# A nanobody interface with a biotin/lipoyl-binding carrier protein

Target, a biotin/lipoyl-binding carrier protein: MAEDVVAPMLGKVLRLAAEPGARVKEDETLLVMEAMKMEIQVVAPRDGTLTAFRVAPGDAVDAGDVIAVLD

Starting nanobody, numbered sequentially along the chain: EVQLVESGGGVVQPGGSLRLSCAASGFIFSRSQMYWYRQAAGIERELIAAIQRSGKTEYVDSVKGRFTISRDNSENTMYLQMNSLRAEDTGLYYCATFVRDIGQQYGTYWGQGTLVTVSS

The two are predicted to dock like this:
């Protein structure tokens, strides 16, 4: 079943660190965002396939916004 | 009922050390990302350190090399070791997390804060 990966806080997406369609492992970095001058890595919550990003570099995000989908 | 309780604040001289603790309950601590914020008088809370569920850490430049965030998943507790304290480190220190509680609603949760005063 698909699982949404959500932003943990207000910030801005800096870069994507995985490719859609790739298999990822638990704790593998999916993307990096900036919050208050700190880079925050958003990681896979479990092993699975990264099916999509819902955001792009430069996008602003808020806590709870869906940023990726893991299958 | 997510609860976060900070402790370990106090008054220290410049150059001194303190260790803050954040006791957590009401969520699965071992699967959470945890954060320390601080708030000086008259300004907004500032994120200063983060720790991933894996133990990987991040810091703002102003505390890097002086502060160390850590976690003990067996005790549901996060720590902040603060060394080489400066007057500008004075403020109220909060732990925080963004998690789904028992009711399955995501939220940002904060402790009450612990005061750190560095006398100049």
């Amino acid at each position: 079943m698909a699982e949404d990966v959500v932003a943990p806080m207000l910030g801005k997406v800096l870069r994507l660190a995985a490719e859609p369609g790739a298999r990822v492992k638990e704790d593998e970095t999916l993307l990096v965002m900036e919050a208050m001058k700190m880079e925050i890595q958003v990681v896979a919550p479990r092993d699975g396939t990264l099916t999509a990003f819902r955001v792009a570099p430069g996008d602003a995000v808020d806590a709870g916004d869906v940023i990726a989908v893991l299958d | 009922e997510v609860q976060l309780v900070e402790s370990g604040g106090g008054v220290v001289q410049p150059g001194g050390s303190l260790r803050l603790s954040c006791a957590a309950s009401g969520f699965i601590f071992s699967r959470s990302q945890m954060y320390w914020y601080r708030q000086a008088a008259g300004i907004e809370r500032e994120l200063i350190a983060a720790i991933q569920r894996s133990g990987k850490t991040e810091y703002v430049d102003s505390v890097k090399g002086r502060f160390t965030i850590s976690r003990d998943n067996s005790e549901n507790t996060m720590y902040l070791q603060m060394n080489s304290l400066r007057a500008e480190d004075t403020g109220l220190y909060y732990c925080a997390t963004f998690v789904r509680d028992i009711g399955q609603q995501y939220g940002t949760y904060w402790g009450q804060g612990t005061l750190v005063t560095v006398s100049s």

All structures and binding changes described here are computed from predicted interfaces, and none is measured.

## The CDR2 and CDR3 contacts

The first variant combines two binder changes, Q52→I in CDR2 and Y106→W in CDR3. Q52 forms a hydrogen bond to the backbone of target Q41, while Y106 rests against target V6. Should the pair be adopted, the target is predicted to be held more tightly, so this variant becomes the running best. W106 keeps the V6 contact, and I52 only grazes target Q41 and V43. Nearby, binder R53 gains contact with V43, and binder K56 loses its hydrogen bond to Q41. Better nonpolar packing may outweigh the lost hydrogen bonds, although neither change can be credited alone.

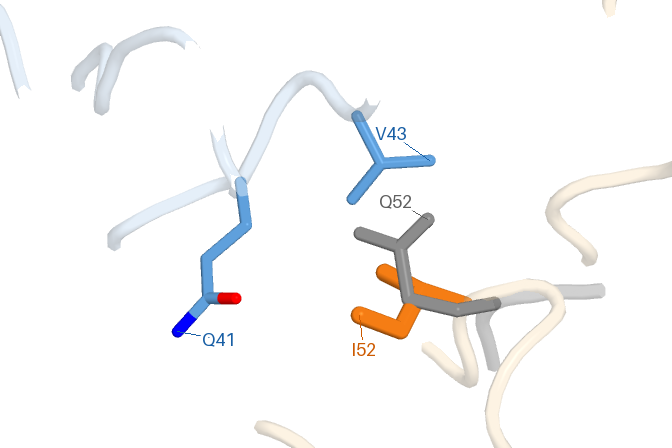
Q52→I beside target Q41 and V43, with the old side chain in gray, the new one in orange and target residues in blue. Each close-up shows one of several predicted models, with close polar atoms joined by dashes; some don't hold up in repeat predictions, and the text doesn't count them.

The next variant pairs R31→L in CDR1 with A50→D in CDR2. Binder R31 has no steady partner at this stage, and A50 lightly touches target M38 and I40. As I read the prediction, the pair is a large loss for binding. The nanobody can no longer be placed reliably on the target. A charge buried beside two hydrophobic residues is a plausible cause, but R31→L may contribute.

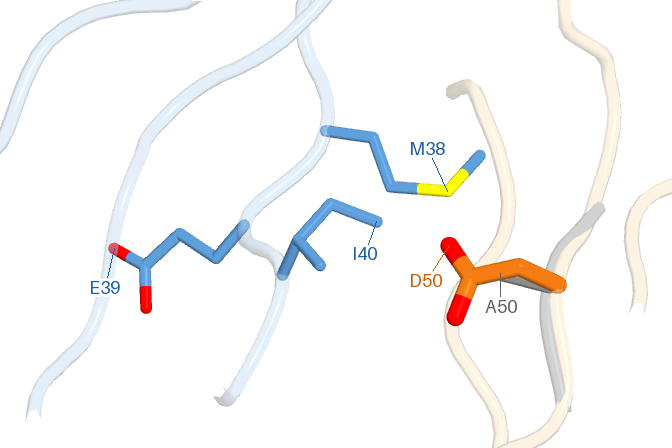
A50→D, laid onto the earlier design's pose, near target M38, E39 and I40.

In CDR3, F98→M replaces a ring that lies against target P8, A63 and G64. In silico, affinity declines steeply relative to the running best, and no dependable binding orientation emerges. These small loop residues probably suit a broad, rigid ring better than a flexible chain, even a hydrophobic one.

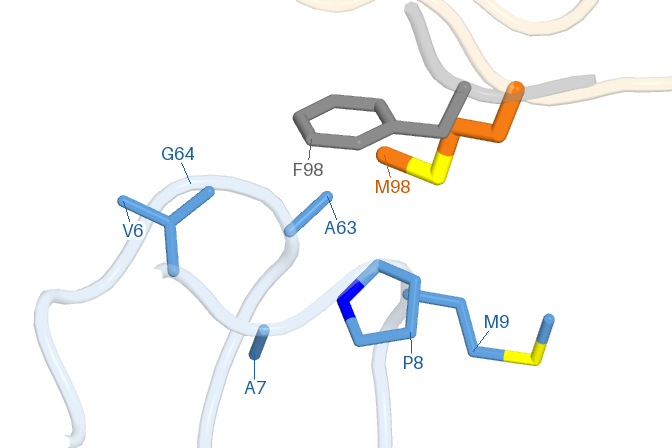
F98→M among target V6 to M9, A63 and G64.

## The target's acidic loop and nearby strand

R53→Y and E58→M are made together in CDR2. Binder R53 forms salt bridges with target E26 and D27 and touches V43, while binder E58 leans on target M38. With this pair, predicted binding suffers badly. The placement is too uncertain to assign new contacts. Loss of the salt bridges is the likeliest reason, though this variant does not separate the two changes.

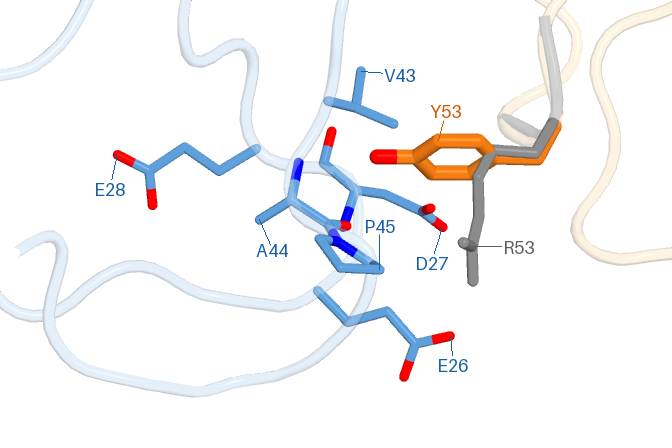
R53→Y, superimposed on the earlier design's pose, with target E26 to E28 and V43 to P45.

A50→R puts a long cationic side chain where the binder's alanine skims target M38 and I40. Should it be adopted, the target is expected to be held far more weakly. No credible complex emerges. Since variants with either charge here fare poorly, the site probably has little room for anything large or charged.

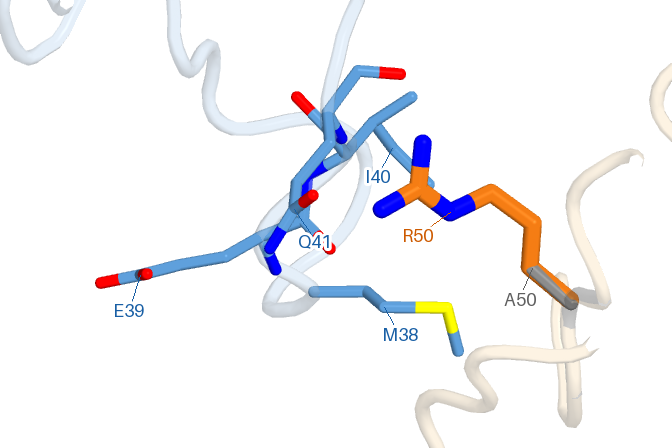
A50→R, laid onto the earlier design's pose, beside target M38 to Q41.

R53→E reverses the charge of the binder residue that pairs with target E26 and D27. I take the computed result as a major loss for binding. The model finds no convincing arrangement, consistent with repulsion between the new carboxylate and the acidic loop.

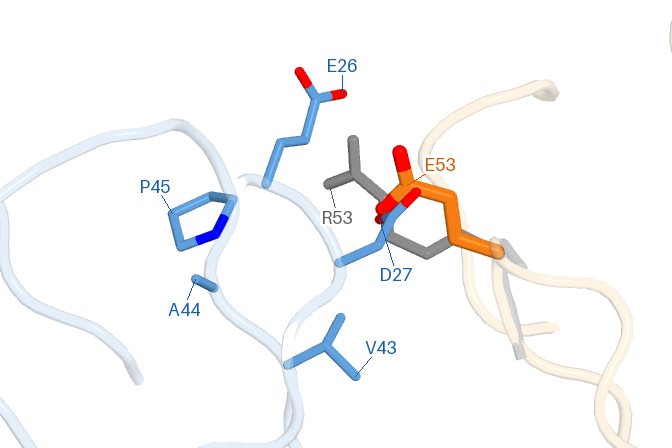
R53→E, overlaid on the earlier design's pose, near target E26, D27 and V43 to P45.

One position along, S54→N replaces a binder serine that has no lasting contact with the target. In silico, affinity improves over the running best, and the change is carried forward. N54 settles against target D27 and hydrogen-bonds to its backbone, while binder I52 now sits against target V43. The longer amide apparently reaches a backbone group that serine cannot.

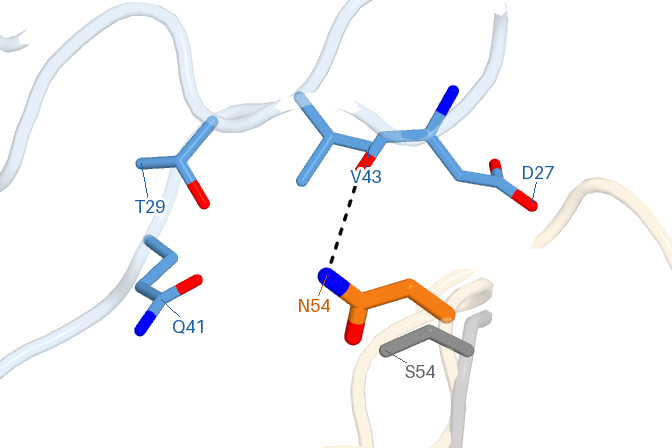
S54→N with target D27, T29, Q41 and V43.

## The M38–V43 strand and the periphery

E58→S shortens a binder side chain that, in the running best, lies along target M38 and E39. Here, modelled binding is essentially unaffected, and E58 stays. The serine hydrogen-bonds to the backbone of target E39, and binder I52 shifts from target V43 to Q41. The new bond may roughly repay the lost packing.

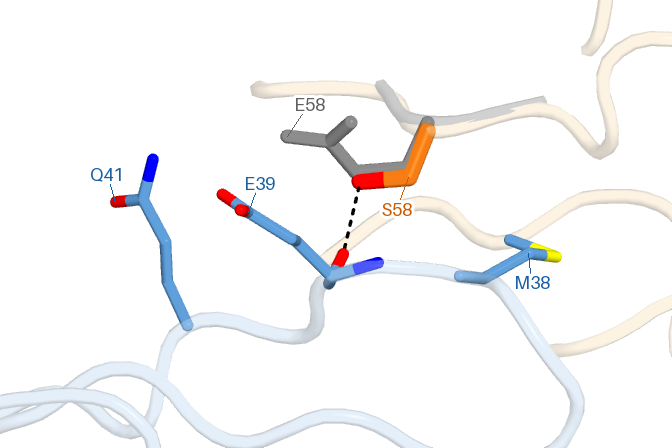
E58→S beside target M38, E39 and Q41.

Q104→G removes a CDR3 side chain that has no steady target partner. Should it be adopted, the target is predicted to be held about equally tightly, so the running best stands. Glycine makes no stable contact either, although binder I52 again trades target V43 for Q41. The glutamine seems to contribute little.

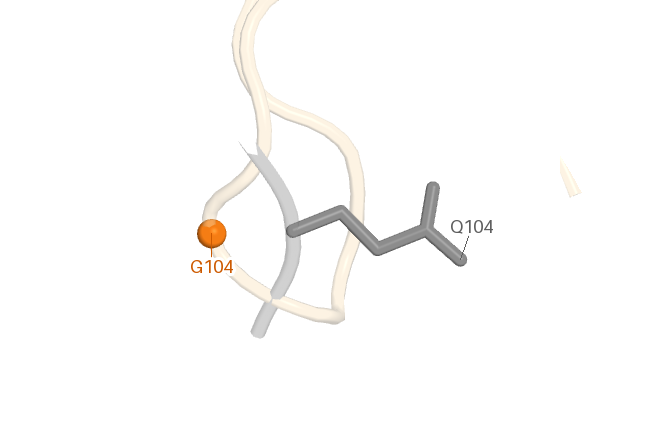
Q104→G, with no target residue close enough to be drawn.

The following variant joins Y35→Q in CDR1 with I52→L in CDR2. Y35 rests on target M9, and I52 on target V43. The way I see the prediction, this is a heavy loss for binding. Q35 still meets M9, L52 moves to target Q41, and binder Q33 gains contact with target P8. Methionine often favors aromatic neighbors, so losing the tyrosine ring may be costly, but the leucine's share is unknown.

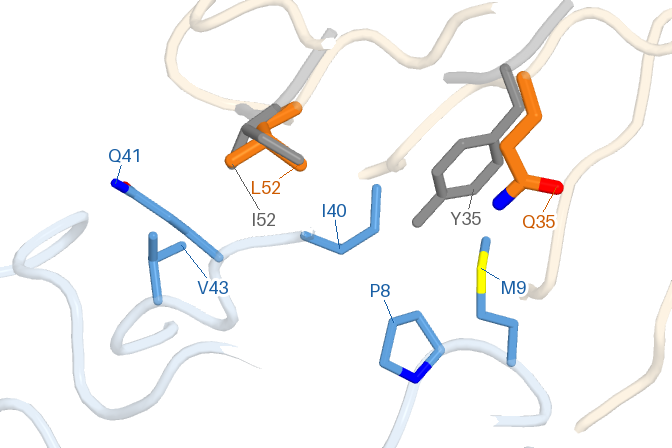
I52→L and Y35→Q with target P8, M9, I40, Q41 and V43.

N54→K replaces the binder amide that bonds to the backbone of target D27. With lysine here, predicted binding suffers. K54 touches D27 and forms a salt bridge with it, but the backbone bond disappears, and binder I52 and R53 both lose contact with target V43. An added charge pair seems a poor exchange for that close fit.

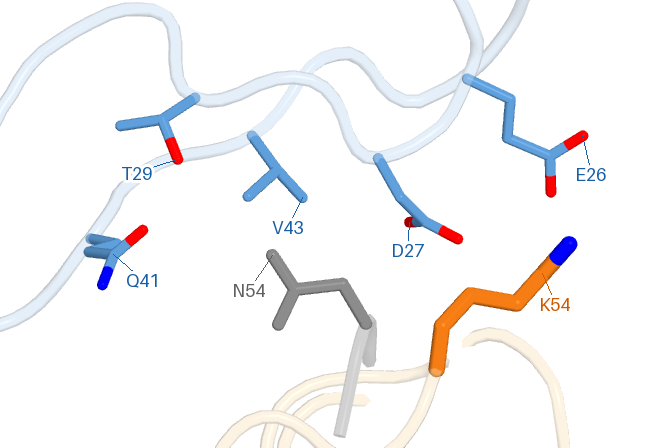
N54→K near target E26, D27, T29, Q41 and V43.

K56→E reverses the charge of a binder residue lying against target Q41. Should it be adopted, the target is expected to be held more weakly. E56 hydrogen-bonds to Q41, and binder I52 moves from target V43 to Q41. That shift also occurs in neutral variants, so a likelier cause is added negative charge facing an already acidic target.

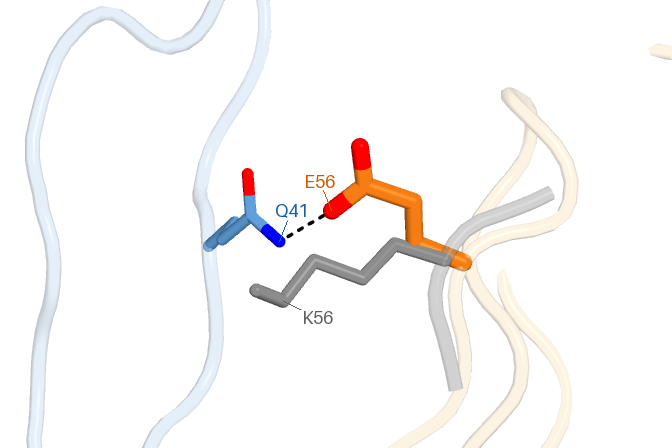
K56→E beside target Q41.

## CDR1 and the target's loops

R31→K alters a binder arginine that, in the running best, now hydrogen-bonds to the backbone of target P45. In silico, affinity improves, and this variant becomes the running best. K31 gives up that bond and only brushes target E26. Attraction to the acidic loop is possible, but arginine has the same charge, and the contacts do not explain the gain.

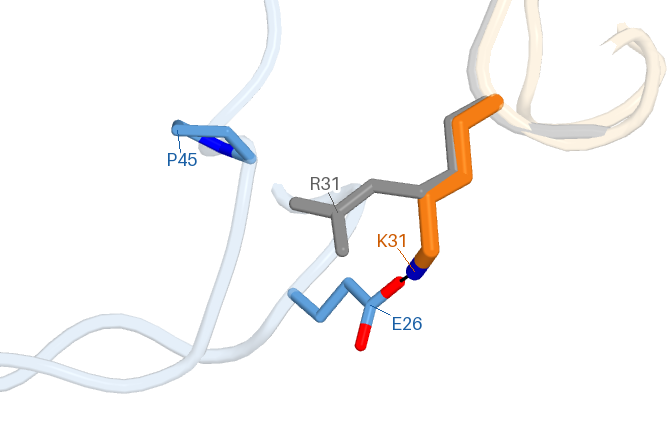
R31→K with target E26 and P45.

The reversal K31→R is then combined with F98→V. Binder K31 lies at the fringe of target E26, and F98 covers target V6, P8, A63 and G64. For this combination, computed binding suffers severely. R31 makes glancing contact with target E3, E26 and P45, while V98 retains only P8. Undoing the previous gain presumably costs something, and the shrunken footprint at 98 agrees with the methionine variant in suggesting that the ring matters.

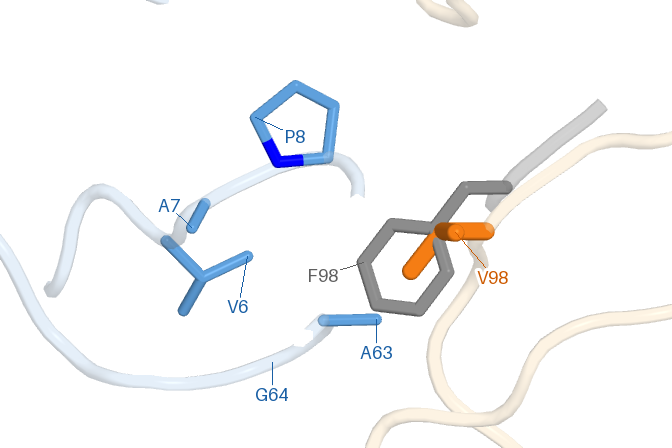
F98→V among target V6, A7, P8, A63 and G64.

N54→S restores the starting residue where the binder's asparagine bonds to the backbone of target D27. Should the serine return, the target is predicted to be held more weakly. S54 still touches D27 but lacks the hydrogen bond. Binder R53 gains packing against target E26 and D27, as does binder V60 against target M38, yet these contacts apparently cannot replace it.

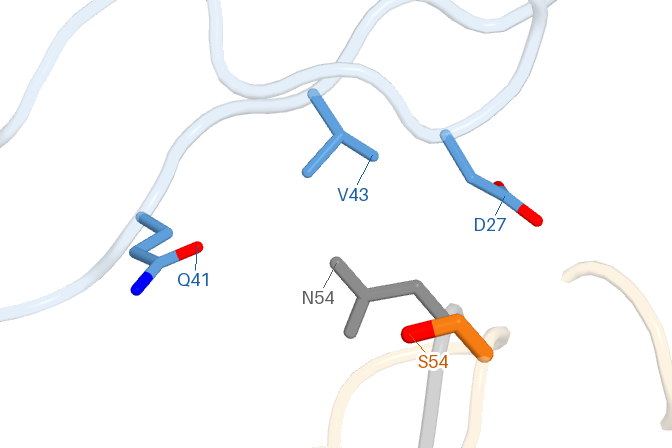
N54→S beside target D27, Q41 and V43.

R53→Y is now made alone. The binder's arginine forms salt bridges with target E26 and D27, lies against V43 and P45, and hydrogen-bonds to the P45 backbone. To my reading, the modelled outcome is a large loss for binding. No trustworthy placement remains, so this change is damaging even without E58→M. As with glutamate, the probable cause is the absence of a long cation facing the acidic loop.

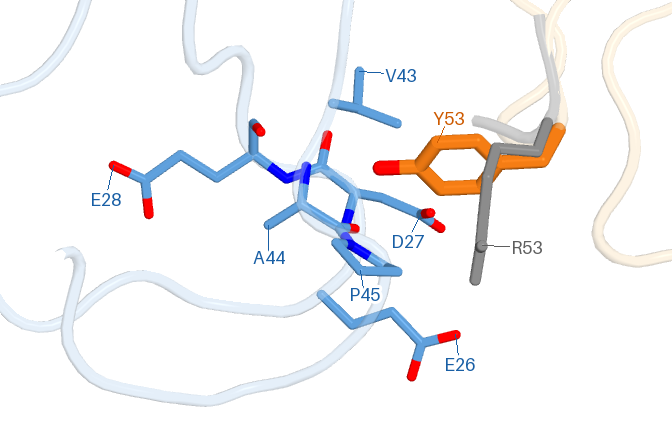
R53→Y, laid onto the earlier design's pose, with target E26 to E28 and V43 to P45.

## The C-terminal side of CDR2

K56→V is next paired with Q104→G. Binder K56 rests against target Q41, whereas Q104 has no regular contact. In silico, affinity improves over the running best, and both changes are kept. V56 maintains the Q41 contact, and G104 remains unengaged. Because Q104→G alone is neutral in an earlier background, valine is the likelier contributor. Its compact, β-branched side chain may steady CDR2 without the charge that glutamate brings, though the contacts themselves show no gain.

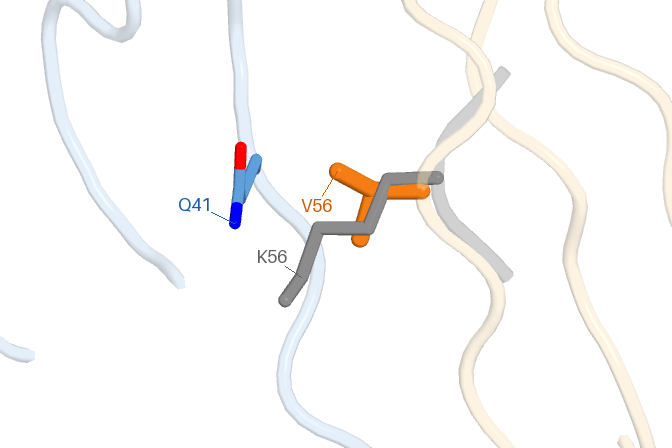
K56→V beside target Q41.

N54→H puts an imidazole ring in place of the binder amide bonded to the backbone of target D27. With histidine, expected binding suffers. H54 touches D27 without the hydrogen bond, and binder V56 loses contact with target Q41. Serine, lysine and histidine all miss this bond, which suggests that the site rewards asparagine's particular reach and geometry.

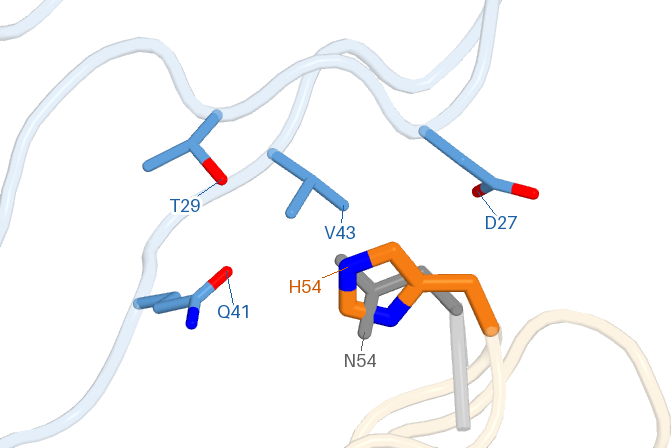
N54→H with target D27, T29, Q41 and V43.

Y59→F removes the hydroxyl from a binder residue in marginal contact with target M38. Should it be adopted, the target is predicted to be held about as tightly as before, and Y59 stays. F59 is just as peripheral to M38, so the hydroxyl probably plays little part.

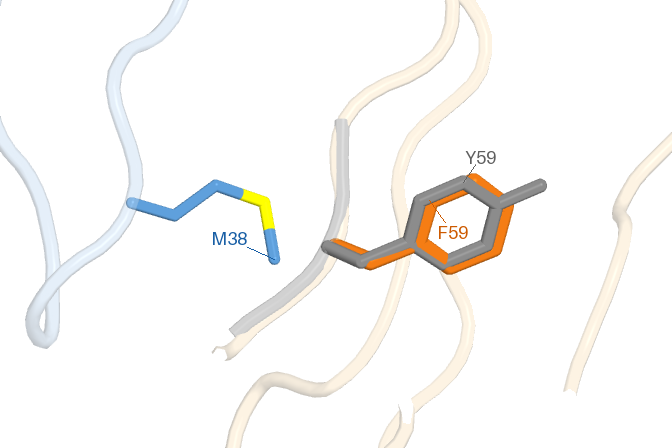
Y59→F near target M38.

## The interface as a whole

The overall best design carries R31→K, Q52→I, S54→N, K56→V, Q104→G and Y106→W. It is predicted to bind far better than the starting nanobody, and its interface is modelled with confidence.

Its sequence is: EVQLVESGGGVVQPGGSLRLSCAASGFIFSKSQMYWYRQAAGIERELIAAIIRNGVTEYVDSVKGRFTISRDNSENTMYLQMNSLRAEDTGLYYCATFVRDIGGQWGTYWGQGTLVTVSS

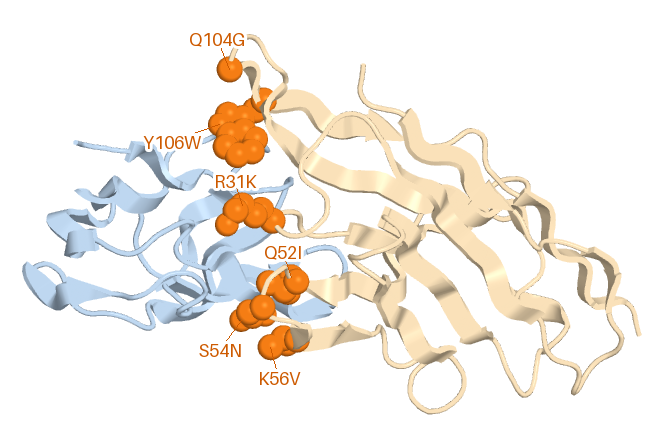
The final complex, with the target in pale blue, the binder in pale orange and side chains that differ from the start as orange spheres.

At the target's acidic loop, the predictions favor positive charge together with backbone hydrogen bonds. Binder R53 is central, pairing with target E26 and D27 and bonding to the P45 backbone. Asparagine is preferred at binder position 54, where it reaches the D27 backbone, and lysine at 31, which forms a salt bridge with E26 in the final model.

Elsewhere they favor aromatic and nonpolar packing, most clearly the ring of binder F98 over target P8, A63 and G64. The best design also sets binder Y35 against target M9, W106 against V6, I52 against V43 and V56 against Q41, although the support for these residues comes from paired changes. Binder L47 covers target M9, M36 and M38, and binder V60 also meets M38, but neither framework position is varied. Binder positions 58, 59 and 104 tolerate the single changes tried.

The predictions argue against replacing the binder's R53, removing the ring at 98, putting bulk or charge at 50, placing an acid at 56, or trading the backbone bond at 54 for a salt bridge.